The target was a bacterial DUF5329 domain-containing protein, or possibly a single domain of it.

Target sequence: MAGLRTSSVPSSKLFDLSRVAAATLVAAVFSSHAHADVPDADRHEVTYLLEYLRTSGCEMERNGKKHNSESAYSHVKKKYEYFRDKIKTSEDFVEYSATKSTMSGNYYHVFCGSEPAERTQDWLLEELRRYRAKNSG

The binder was a minibinder of 65 residues with three helices.

Starting sequence: MMSEEEEIEILVDRIIARAKEILEEGSADNADELVSLYRQLKDIRDNHGYSSPELNAAIDVLDDL

In silico complex, binder last:
């Protein structure tokens, strides 16, 4: 009863079915990184869009659930890492990472204050266009 | 000679193992197969009365992709 140093013993208990399944699937996503993604010359566009999403204060709706901008950023970044070897342009980044659920096909939407909801895809592509216009040259 | 529940458990384990292989490839080349596997797991849980922590965890991970 006393000497229950579960933190040192439960490492074998940490292999229960729920933990093993969740950890394995998560580890698979993060440990299988591909090589190149968007070319170095264009990577600043992806970084910008990720930060734009993160600092937007908008909510992202995925499959009927709303998520704050920090959670939305983490989700899009996770999908970017998963699809990295398919992503060759900033438009590809938006398409593969921020457009729709892979499993359901439901489009993601952003809700920014009192503005009408819009597809996250359209919202990011419009900002990409503004960013390129500002930084052309 | 296995029970029906034992047969379903083996099937679920195989589906999860294949889904893990696809995710570990780090590529979307097999995304259509992954969607099919996800639908099979959902069908097993929703329509055949089987549930386990491993099945639910796998569905939760795949839901988010």
């Amino acid at each position: 009863m006393a000497g229950l140093r579960t933190s040192s013993v439960p490492s074998s208990k940490l292999f229960d079915l729920s933990r093993v399944a969740a950890a394995t699937l998560v580890a698979a996503v993060f440990s299988s990184h591909a090589h190149a993604d968007v070319p170095d010359a264009d990577r600043h566009e992806v970084t910008y869009l990720l930060e734009y999403l993160r600092t937007s204060g908008c909510e992202m709706e995925r499959n009927g659930k709303k998520h704050n901008s920090e959670s939305a950023y983490s989700h899009v970044k996770k999908k970017y890492e998963y699809f990295r070897d398919k992503i060759k342009t900033s438009e590809d980044f938006v398409e593969y990472s921020a457009t729709k659920s892979t499993m359901s096909g439901n489009y993601y939407h952003v809700f920014c204050g009192s503005e009408p909801a819009e597809r996250t895809q359209d919202w990011l592509l419009e900002e990409l266009r503004r960013y390129r216009a500002k930084n052309s040259g | 000679m296995m029970s029906e529940e034992e047969e379903i458990e083996i099937l679920v384990d195989r589906i999860i193992a294949r889904a893990k292989e696809i995710l570990e490839e780090g590529s979307a080349d097999n995304a259509d197969e992954l969607v099919s596997l996800y639908r099979q797991l959902k069908d097993i849980r929703d329509n055949h009365g089987y549930s386990s922590p491993e099945l639910n965890a796998a569905i939760d991970v795949l839901d988010d992709l």

The site considered here brought together helical residues of the target, including H75, K79, Y82, F83 and K86, the strand residues R62 and K65, and loop residues including N63 and the stretch from S101 to S104.

All structures and outcomes described here were computed, and stand as plausible predictions that no experiment has checked. Each step edited the running best, initially the starting design, which could not be placed on the target with confidence.

## Step 1: A28E+L65H

Swapped into the running best, A28E+L65H was predicted to impair binding. It added a negative charge to helix 2 and replaced the binder's terminal leucine with a more polar ring. Neither design had a reliable pose, so contacts could not explain the loss, and the two edits could not be judged separately. Both were dropped.

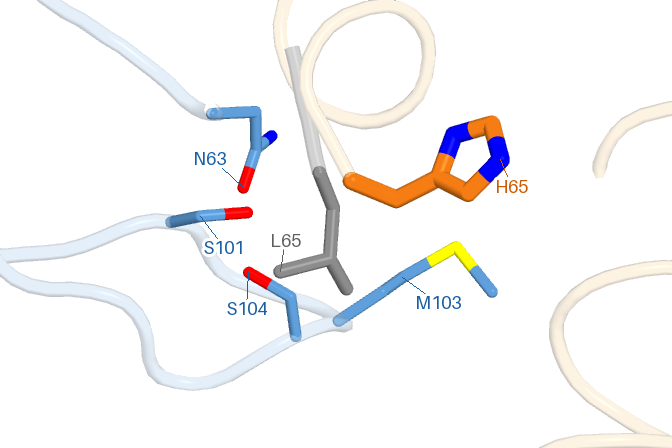
L65H near target N63, S101, M103 and S104, with the old binder laid onto the new pose, the old side chain in gray, the new in orange and target residues in blue. Here and below, any dashes link polar atoms that lie close in one sampled model; the text follows the consensus of the predictions, so the two can differ.

## Step 2: E24Q

As a result of E24Q, predicted affinity was neither gained nor lost. The edit removed a charge from helix 1 while preserving the side chain's length. The binder's placement remained uncertain, and the starting design was retained.

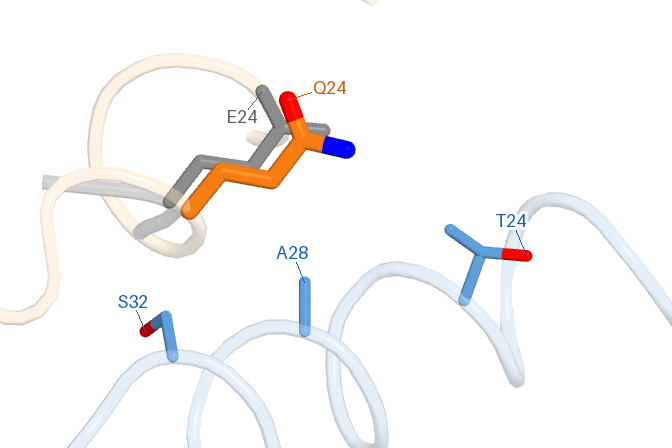
E24Q, with target T24, A28 and S32.

## Step 3: E24K

Modelling E24K suggested essentially unchanged binding. Reversing the charge at the same helix 1 position did no more than neutralizing it had, and no dependable pose emerged. The glutamate stayed.

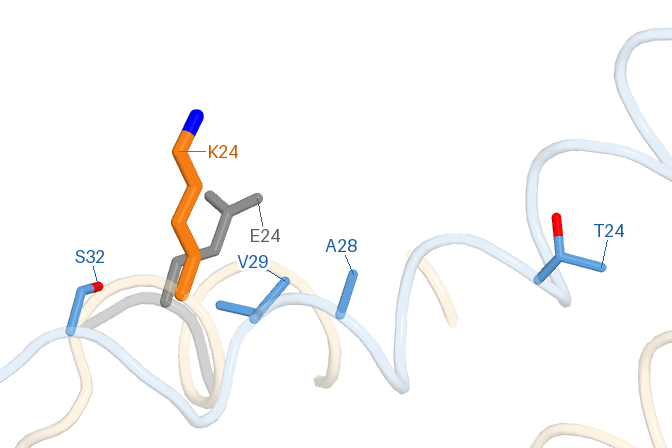
E24K, with target T24, A28, V29 and S32.

## Step 4: D29F

Edited by D29F, the binder was expected to bind about as strongly as before. An aromatic ring replaced a short acidic side chain in helix 2, but no trustworthy contacts could be assigned to either. The edit was not kept.

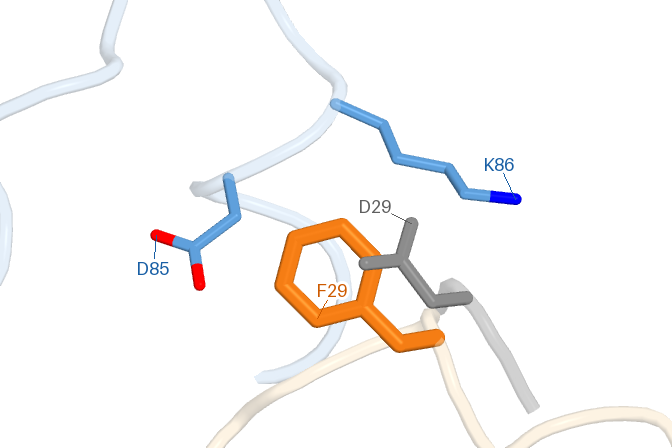
D29F, with target D85 and K86.

## Step 5: L62F

Predicted binding by the L62F variant trailed that of the running best. This helix 3 position remained hydrophobic but became bulkier and more rigid. The ring may have been harder to accommodate, although no reliable pose was available to show it. Leucine was retained.

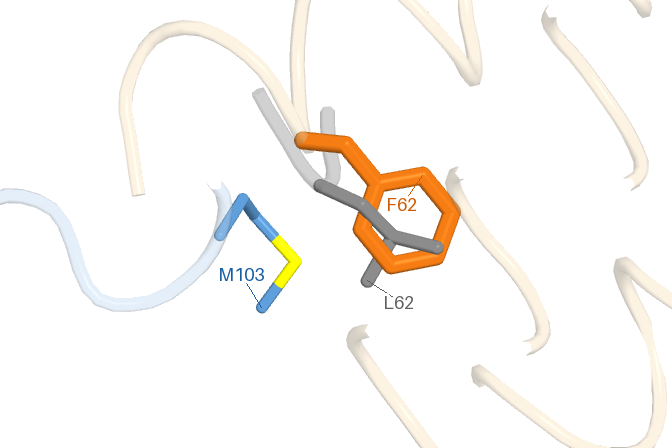
L62F, with target M103.

## Step 6: D64E

The D64E mutant was classed as affinity-enhancing in the prediction. With aspartate at this position near the end of helix 3, the binder had lacked a settled placement. Glutamate formed a salt bridge with target R62 and a backbone hydrogen bond with target H75.

The two acids carry the same charge and differ by one methylene group, so the gain plausibly came from reach, with the longer side chain able to meet the arginine. The variant became the running best.

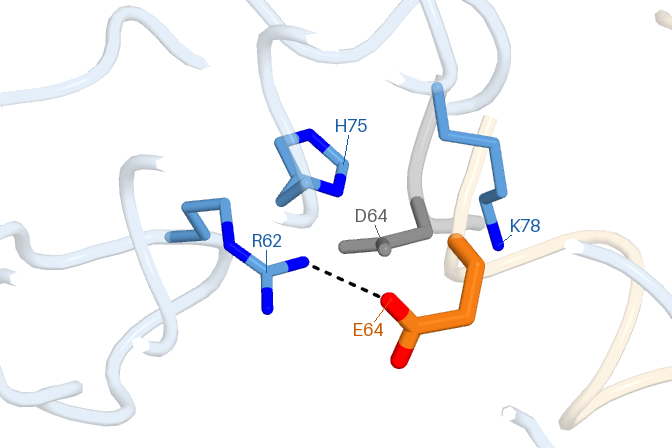
D64E, with target R62, H75 and K78.

## Step 7: A58F

Introduced into the new running best, A58F weakened modelled binding. The alanine in helix 3 had made no lasting contact with the target, and with phenylalanine the pose became uncertain. A large ring may have disturbed the packing of the binder's own helices, but the interface contacts offered no explanation. The edit was discarded.

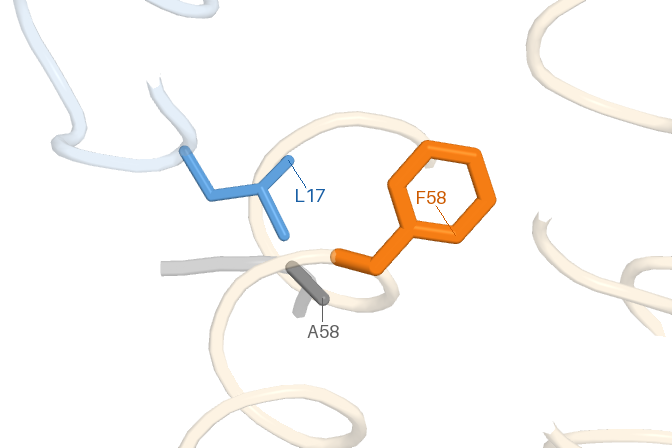
A58F, with target L17.

## Step 8: K20A+D32K

As a result of K20A+D32K, much predicted affinity was lost. Neither K20 in helix 1 nor D32 in helix 2 had engaged the target steadily, yet the variant could no longer be placed reliably. Altered charge interactions within the binder, or a new lysine facing a site rich in basic residues, might have been responsible. Neither edit was tested alone, and neither was kept.

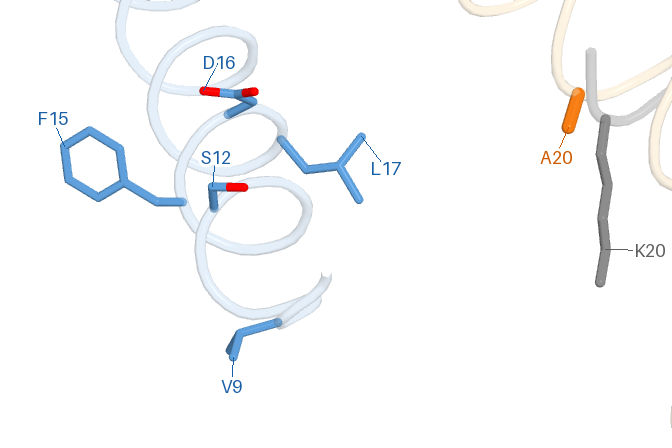
K20A, with target V9, S12, F15, D16 and L17.

## Step 9: Y38I

Modelling Y38I suggested far poorer binding. The tyrosine in helix 2 had rested against target M103, whereas the isoleucine variant had no well-defined placement. Aromatic rings pair well with methionine's polarizable, sulfur-containing side chain, and the shorter, branched isoleucine probably could not supply the same surface. Tyrosine stayed.

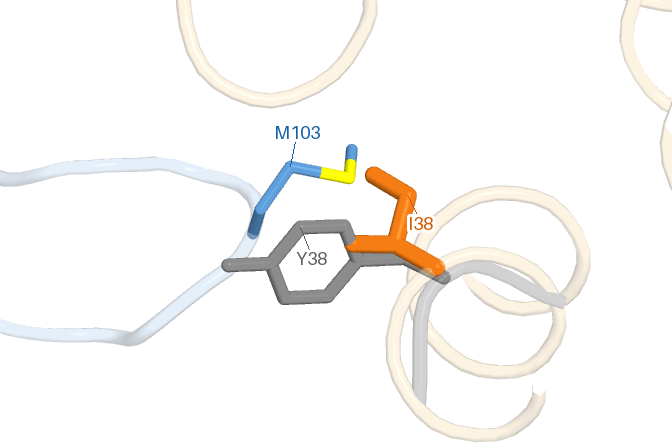
Y38I, with target M103 and the variant laid onto the earlier design's pose.

## Step 10: I22L+A31V

Edited by I22L+A31V, the binder was expected to bind far more strongly. Position 22 in helix 1 made no steady target contact before or after. In helix 2, A31 had also made none, but V31 packed against target Y82, F83 and T102. The pose shifted, bringing binder Y38 against target S104, while binder L65 exchanged its packing on target K79 for packing on F83.

Valine's additional methyl groups probably filled space beside the target's aromatic rings. Because the edits came together, however, the gain could not be assigned to A31V, and I22L may have helped from within the binder. Both were carried forward.

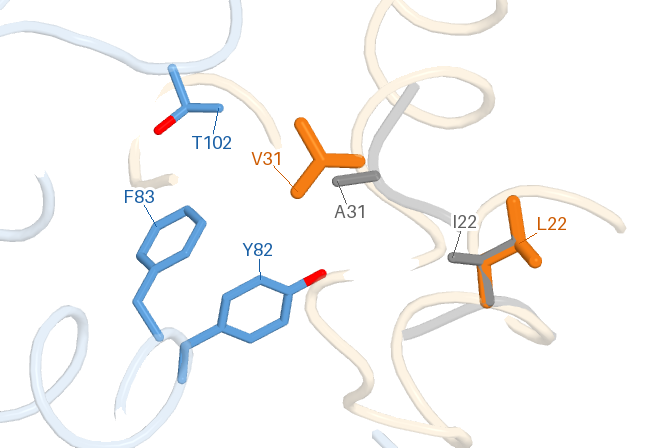
I22L+A31V, with target Y82, F83 and T102 and the old binder laid onto the new pose.

## Step 11: V35P

Computed binding by the V35P variant fell far behind that of the running best. Valine in helix 2 had lain against target M103, and with proline there was no longer a credible pose. Proline lacks the amide hydrogen needed for helical hydrogen bonding, so it likely distorted the helix that also presented V31 and Y38. The edit was rejected.

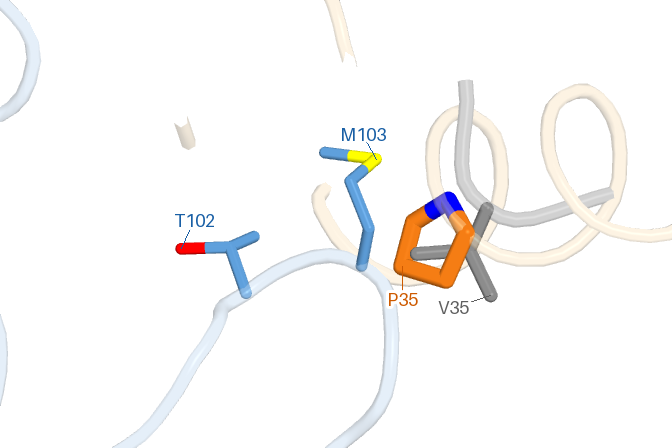
V35P, with target T102 and M103.

## Step 12: G26V

The prediction classed the G26V mutant as strongly affinity-reducing. Glycine, in the loop between helices 1 and 2, had only grazed target Y82. Valine packed against that ring, but the pose moved. Binder S27 lost its backbone hydrogen bond to Y82, and binder A28 lost its packing against target Y82 and F83.

The new contact thus appeared to come at the expense of its neighbours. Glycine may have allowed a close approach, or a loop conformation, that a larger residue could not, and it was retained.

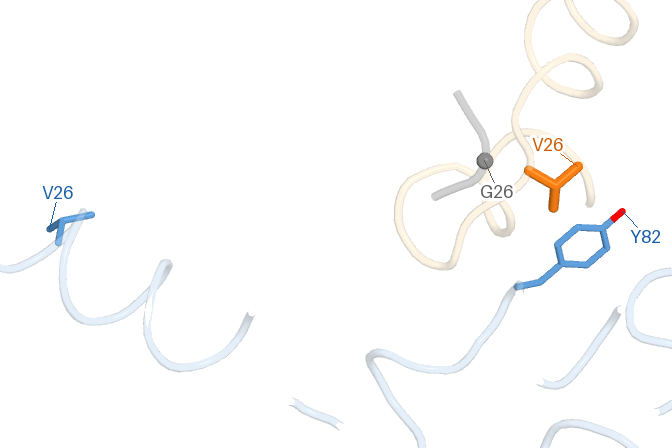
G26V in the binder, with the target's V26 and Y82.

## Step 13: G26F+Y38W

Swapped into the running best, G26F+Y38W severely impaired predicted binding. Phenylalanine in the loop reached target Y82 and F83, and tryptophan in helix 2 covered target M103 and S104, as tyrosine had. In the shifted pose, target Y82 lost its backbone hydrogen bond with binder S27 and its packing with binder A28 and V31.

The resemblance to G26V pointed toward position 26, although a cost from the larger tryptophan could not be excluded. Neither edit was adopted.

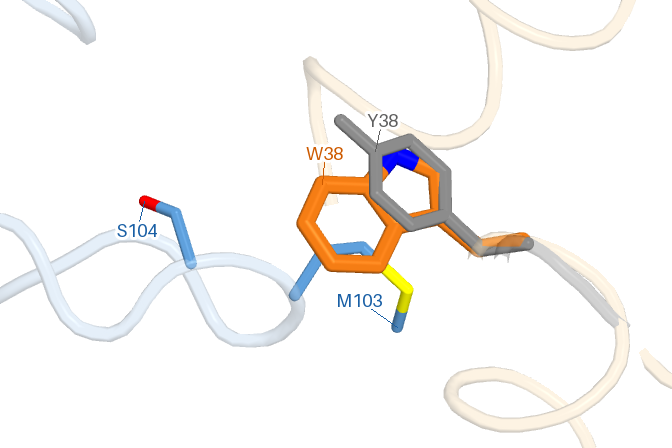
Y38W, with target M103 and S104 and the old binder laid onto the new pose.

## Step 14: E24Q

When E24Q was tried again, on the current running best, it brought no real gain or loss of predicted affinity. Neither glutamate nor glutamine at this helix 1 position held a contact with the target, which fitted the indifference to charge seen earlier. The running best stood.

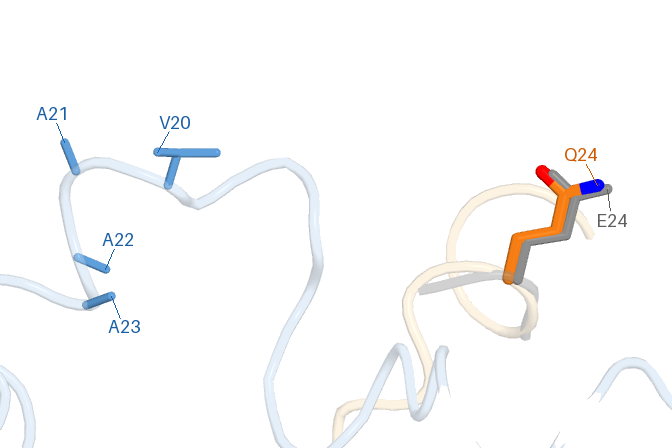
E24Q, with target V20, A21, A22 and A23.

## Step 15: E24W+G26L

Modelling E24W+G26L indicated much poorer binding. Tryptophan in helix 1, like the glutamate before it, found no steady partner on the target. Leucine in the loop pressed against target Y82, which glycine had scarcely met, and the pose shifted. Once more Y82 lost the backbone hydrogen bond with binder S27 and the packing of binder A28 and V31.

Valine, phenylalanine and leucine at position 26 had now all accompanied a similar disruption. Bulk in the loop was therefore the likelier cause, though E24W was not tested alone. Both edits were dropped.

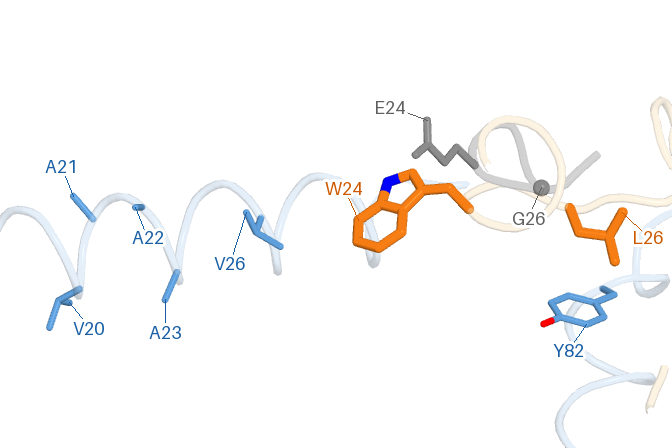
E24W+G26L, with target V20, A21, A22, A23, V26 and Y82.

## Step 16: L62F

Edited by L62F, the running best was expected to bind less strongly. Both leucine and phenylalanine in helix 3 touched target M103, but with the ring the pose changed. Binder Y38 came away from target S104, and binder L65 from target F83, undoing contacts gained in step 10. Together with step 5, this suggested that phenylalanine fitted the position poorly, and leucine was kept.

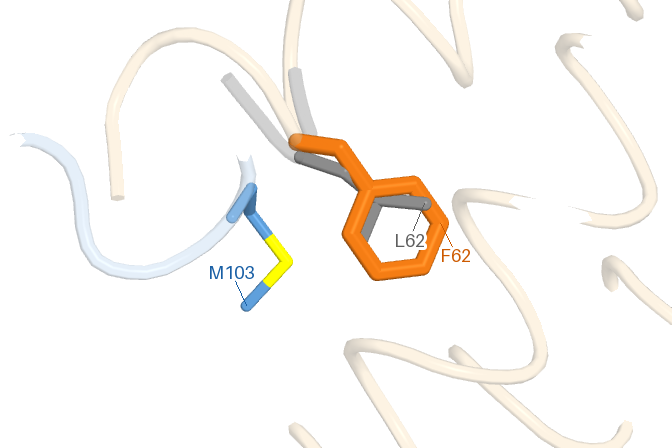
L62F, with target M103.

## Step 17: V35L

Predicted binding by the V35L variant surpassed that of the running best. Leucine in helix 2 packed against target M103, as valine had. The pose shifted, and binder E64 gained a further hydrogen bond to target H75. Meanwhile binder L62 left M103, and binder L65 lost a backbone-to-backbone hydrogen bond with target T102.

Leucine reaches farther than valine and is more favorable in a helix, so it may have improved both the fit to methionine and the stability of helix 2. That reading agreed with the effect of proline here, though the mixed changes in contacts did not settle the cause. V35L was carried forward.

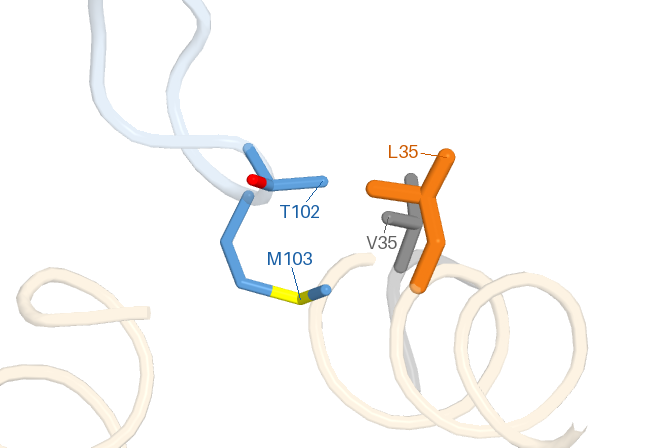
V35L, with target T102 and M103.

## Step 18: V61M

The V61M mutant was computed to be about affinity-neutral. Neither side chain at this helix 3 position engaged the target steadily. A shift in pose restored the backbone-to-backbone hydrogen bond between binder L65 and target T102, but removed the newly gained bond between binder E64 and target H75. The two changes may have offset each other, and the edit was not kept.

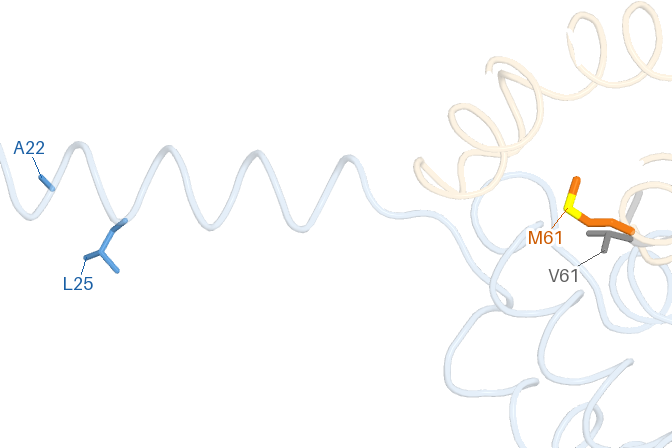
V61M, with target A22 and L25.

## Step 19: E24D

Swapped into the running best, E24D left predicted binding much as it was. The pose moved, but the shorter acid in helix 1 had no more lasting contact with the target than glutamate. The difference of one methylene group had mattered at position 64, where a charged partner was within reach, and it apparently counted for little here. The running best was unchanged.

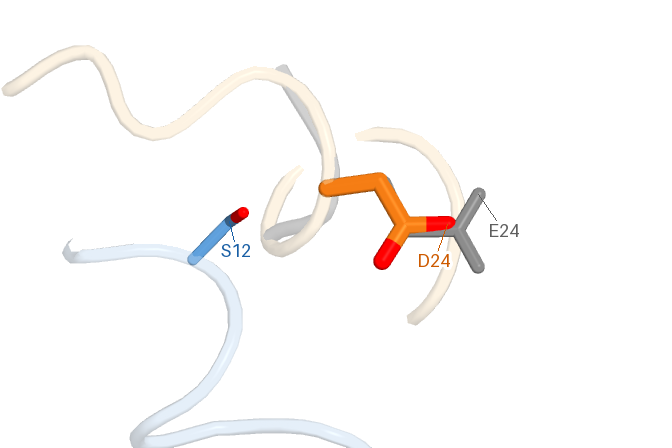
E24D, with target S12 and the old binder laid onto the new pose.

## The resulting design

The best design overall came from step 17 and carried I22L+A31V+V35L+D64E. It was predicted to bind far better than the starting design, and its interface was modelled with confidence.

Final sequence: MMSEEEEIEILVDRIIARAKELLEEGSADNVDELLSLYRQLKDIRDNHGYSSPELNAAIDVLDEL

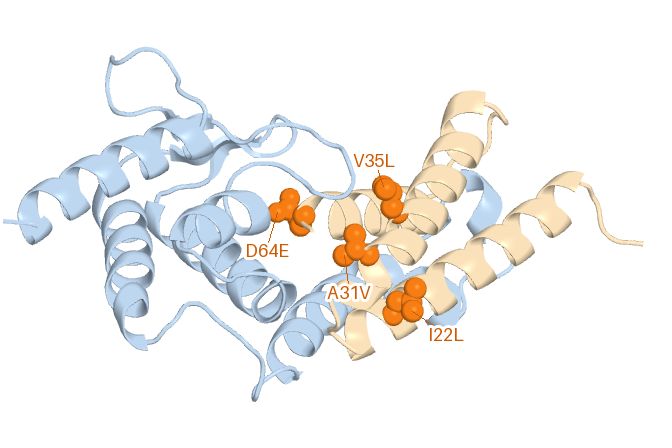
The whole final complex, with the target in pale blue, the binder in pale orange and the side chains that differ from the start as orange spheres.

The predictions favored a binder that covered target Y82, F83 and M103 with closely fitted, largely nonpolar side chains. The compact binder residues A28 and V31 lay against the two aromatic rings, valine having arrived together with L22. Binder L34, L35 and Y38 gathered around M103, with leucine preferred to valine at 35 and tyrosine to isoleucine at 38. The binder's terminal L65 touched all three target residues and made backbone hydrogen bonds with target K79 and T102.

Around this patch, the favored design met the target's basic residues with acids. The clearest case was binder position 64, where glutamate paired with target R62, hydrogen-bonded to H75 and was preferred to aspartate. Binder D29 and D60 formed salt bridges with target K86 and K65, respectively, and binder D63 made backbone hydrogen bonds with target N63 and S101, although these three positions were not varied once a pose was established.

The predictions also favored glycine at binder position 26, where larger residues went with the loss of the S27 and A28 contacts to target Y82. They argued against proline at 35 and phenylalanine at 58 or 62, and against the pairs A28E+L65H and K20A+D32K. Single edits at 24 and 61, which had no steady partner on the target, made little predicted difference.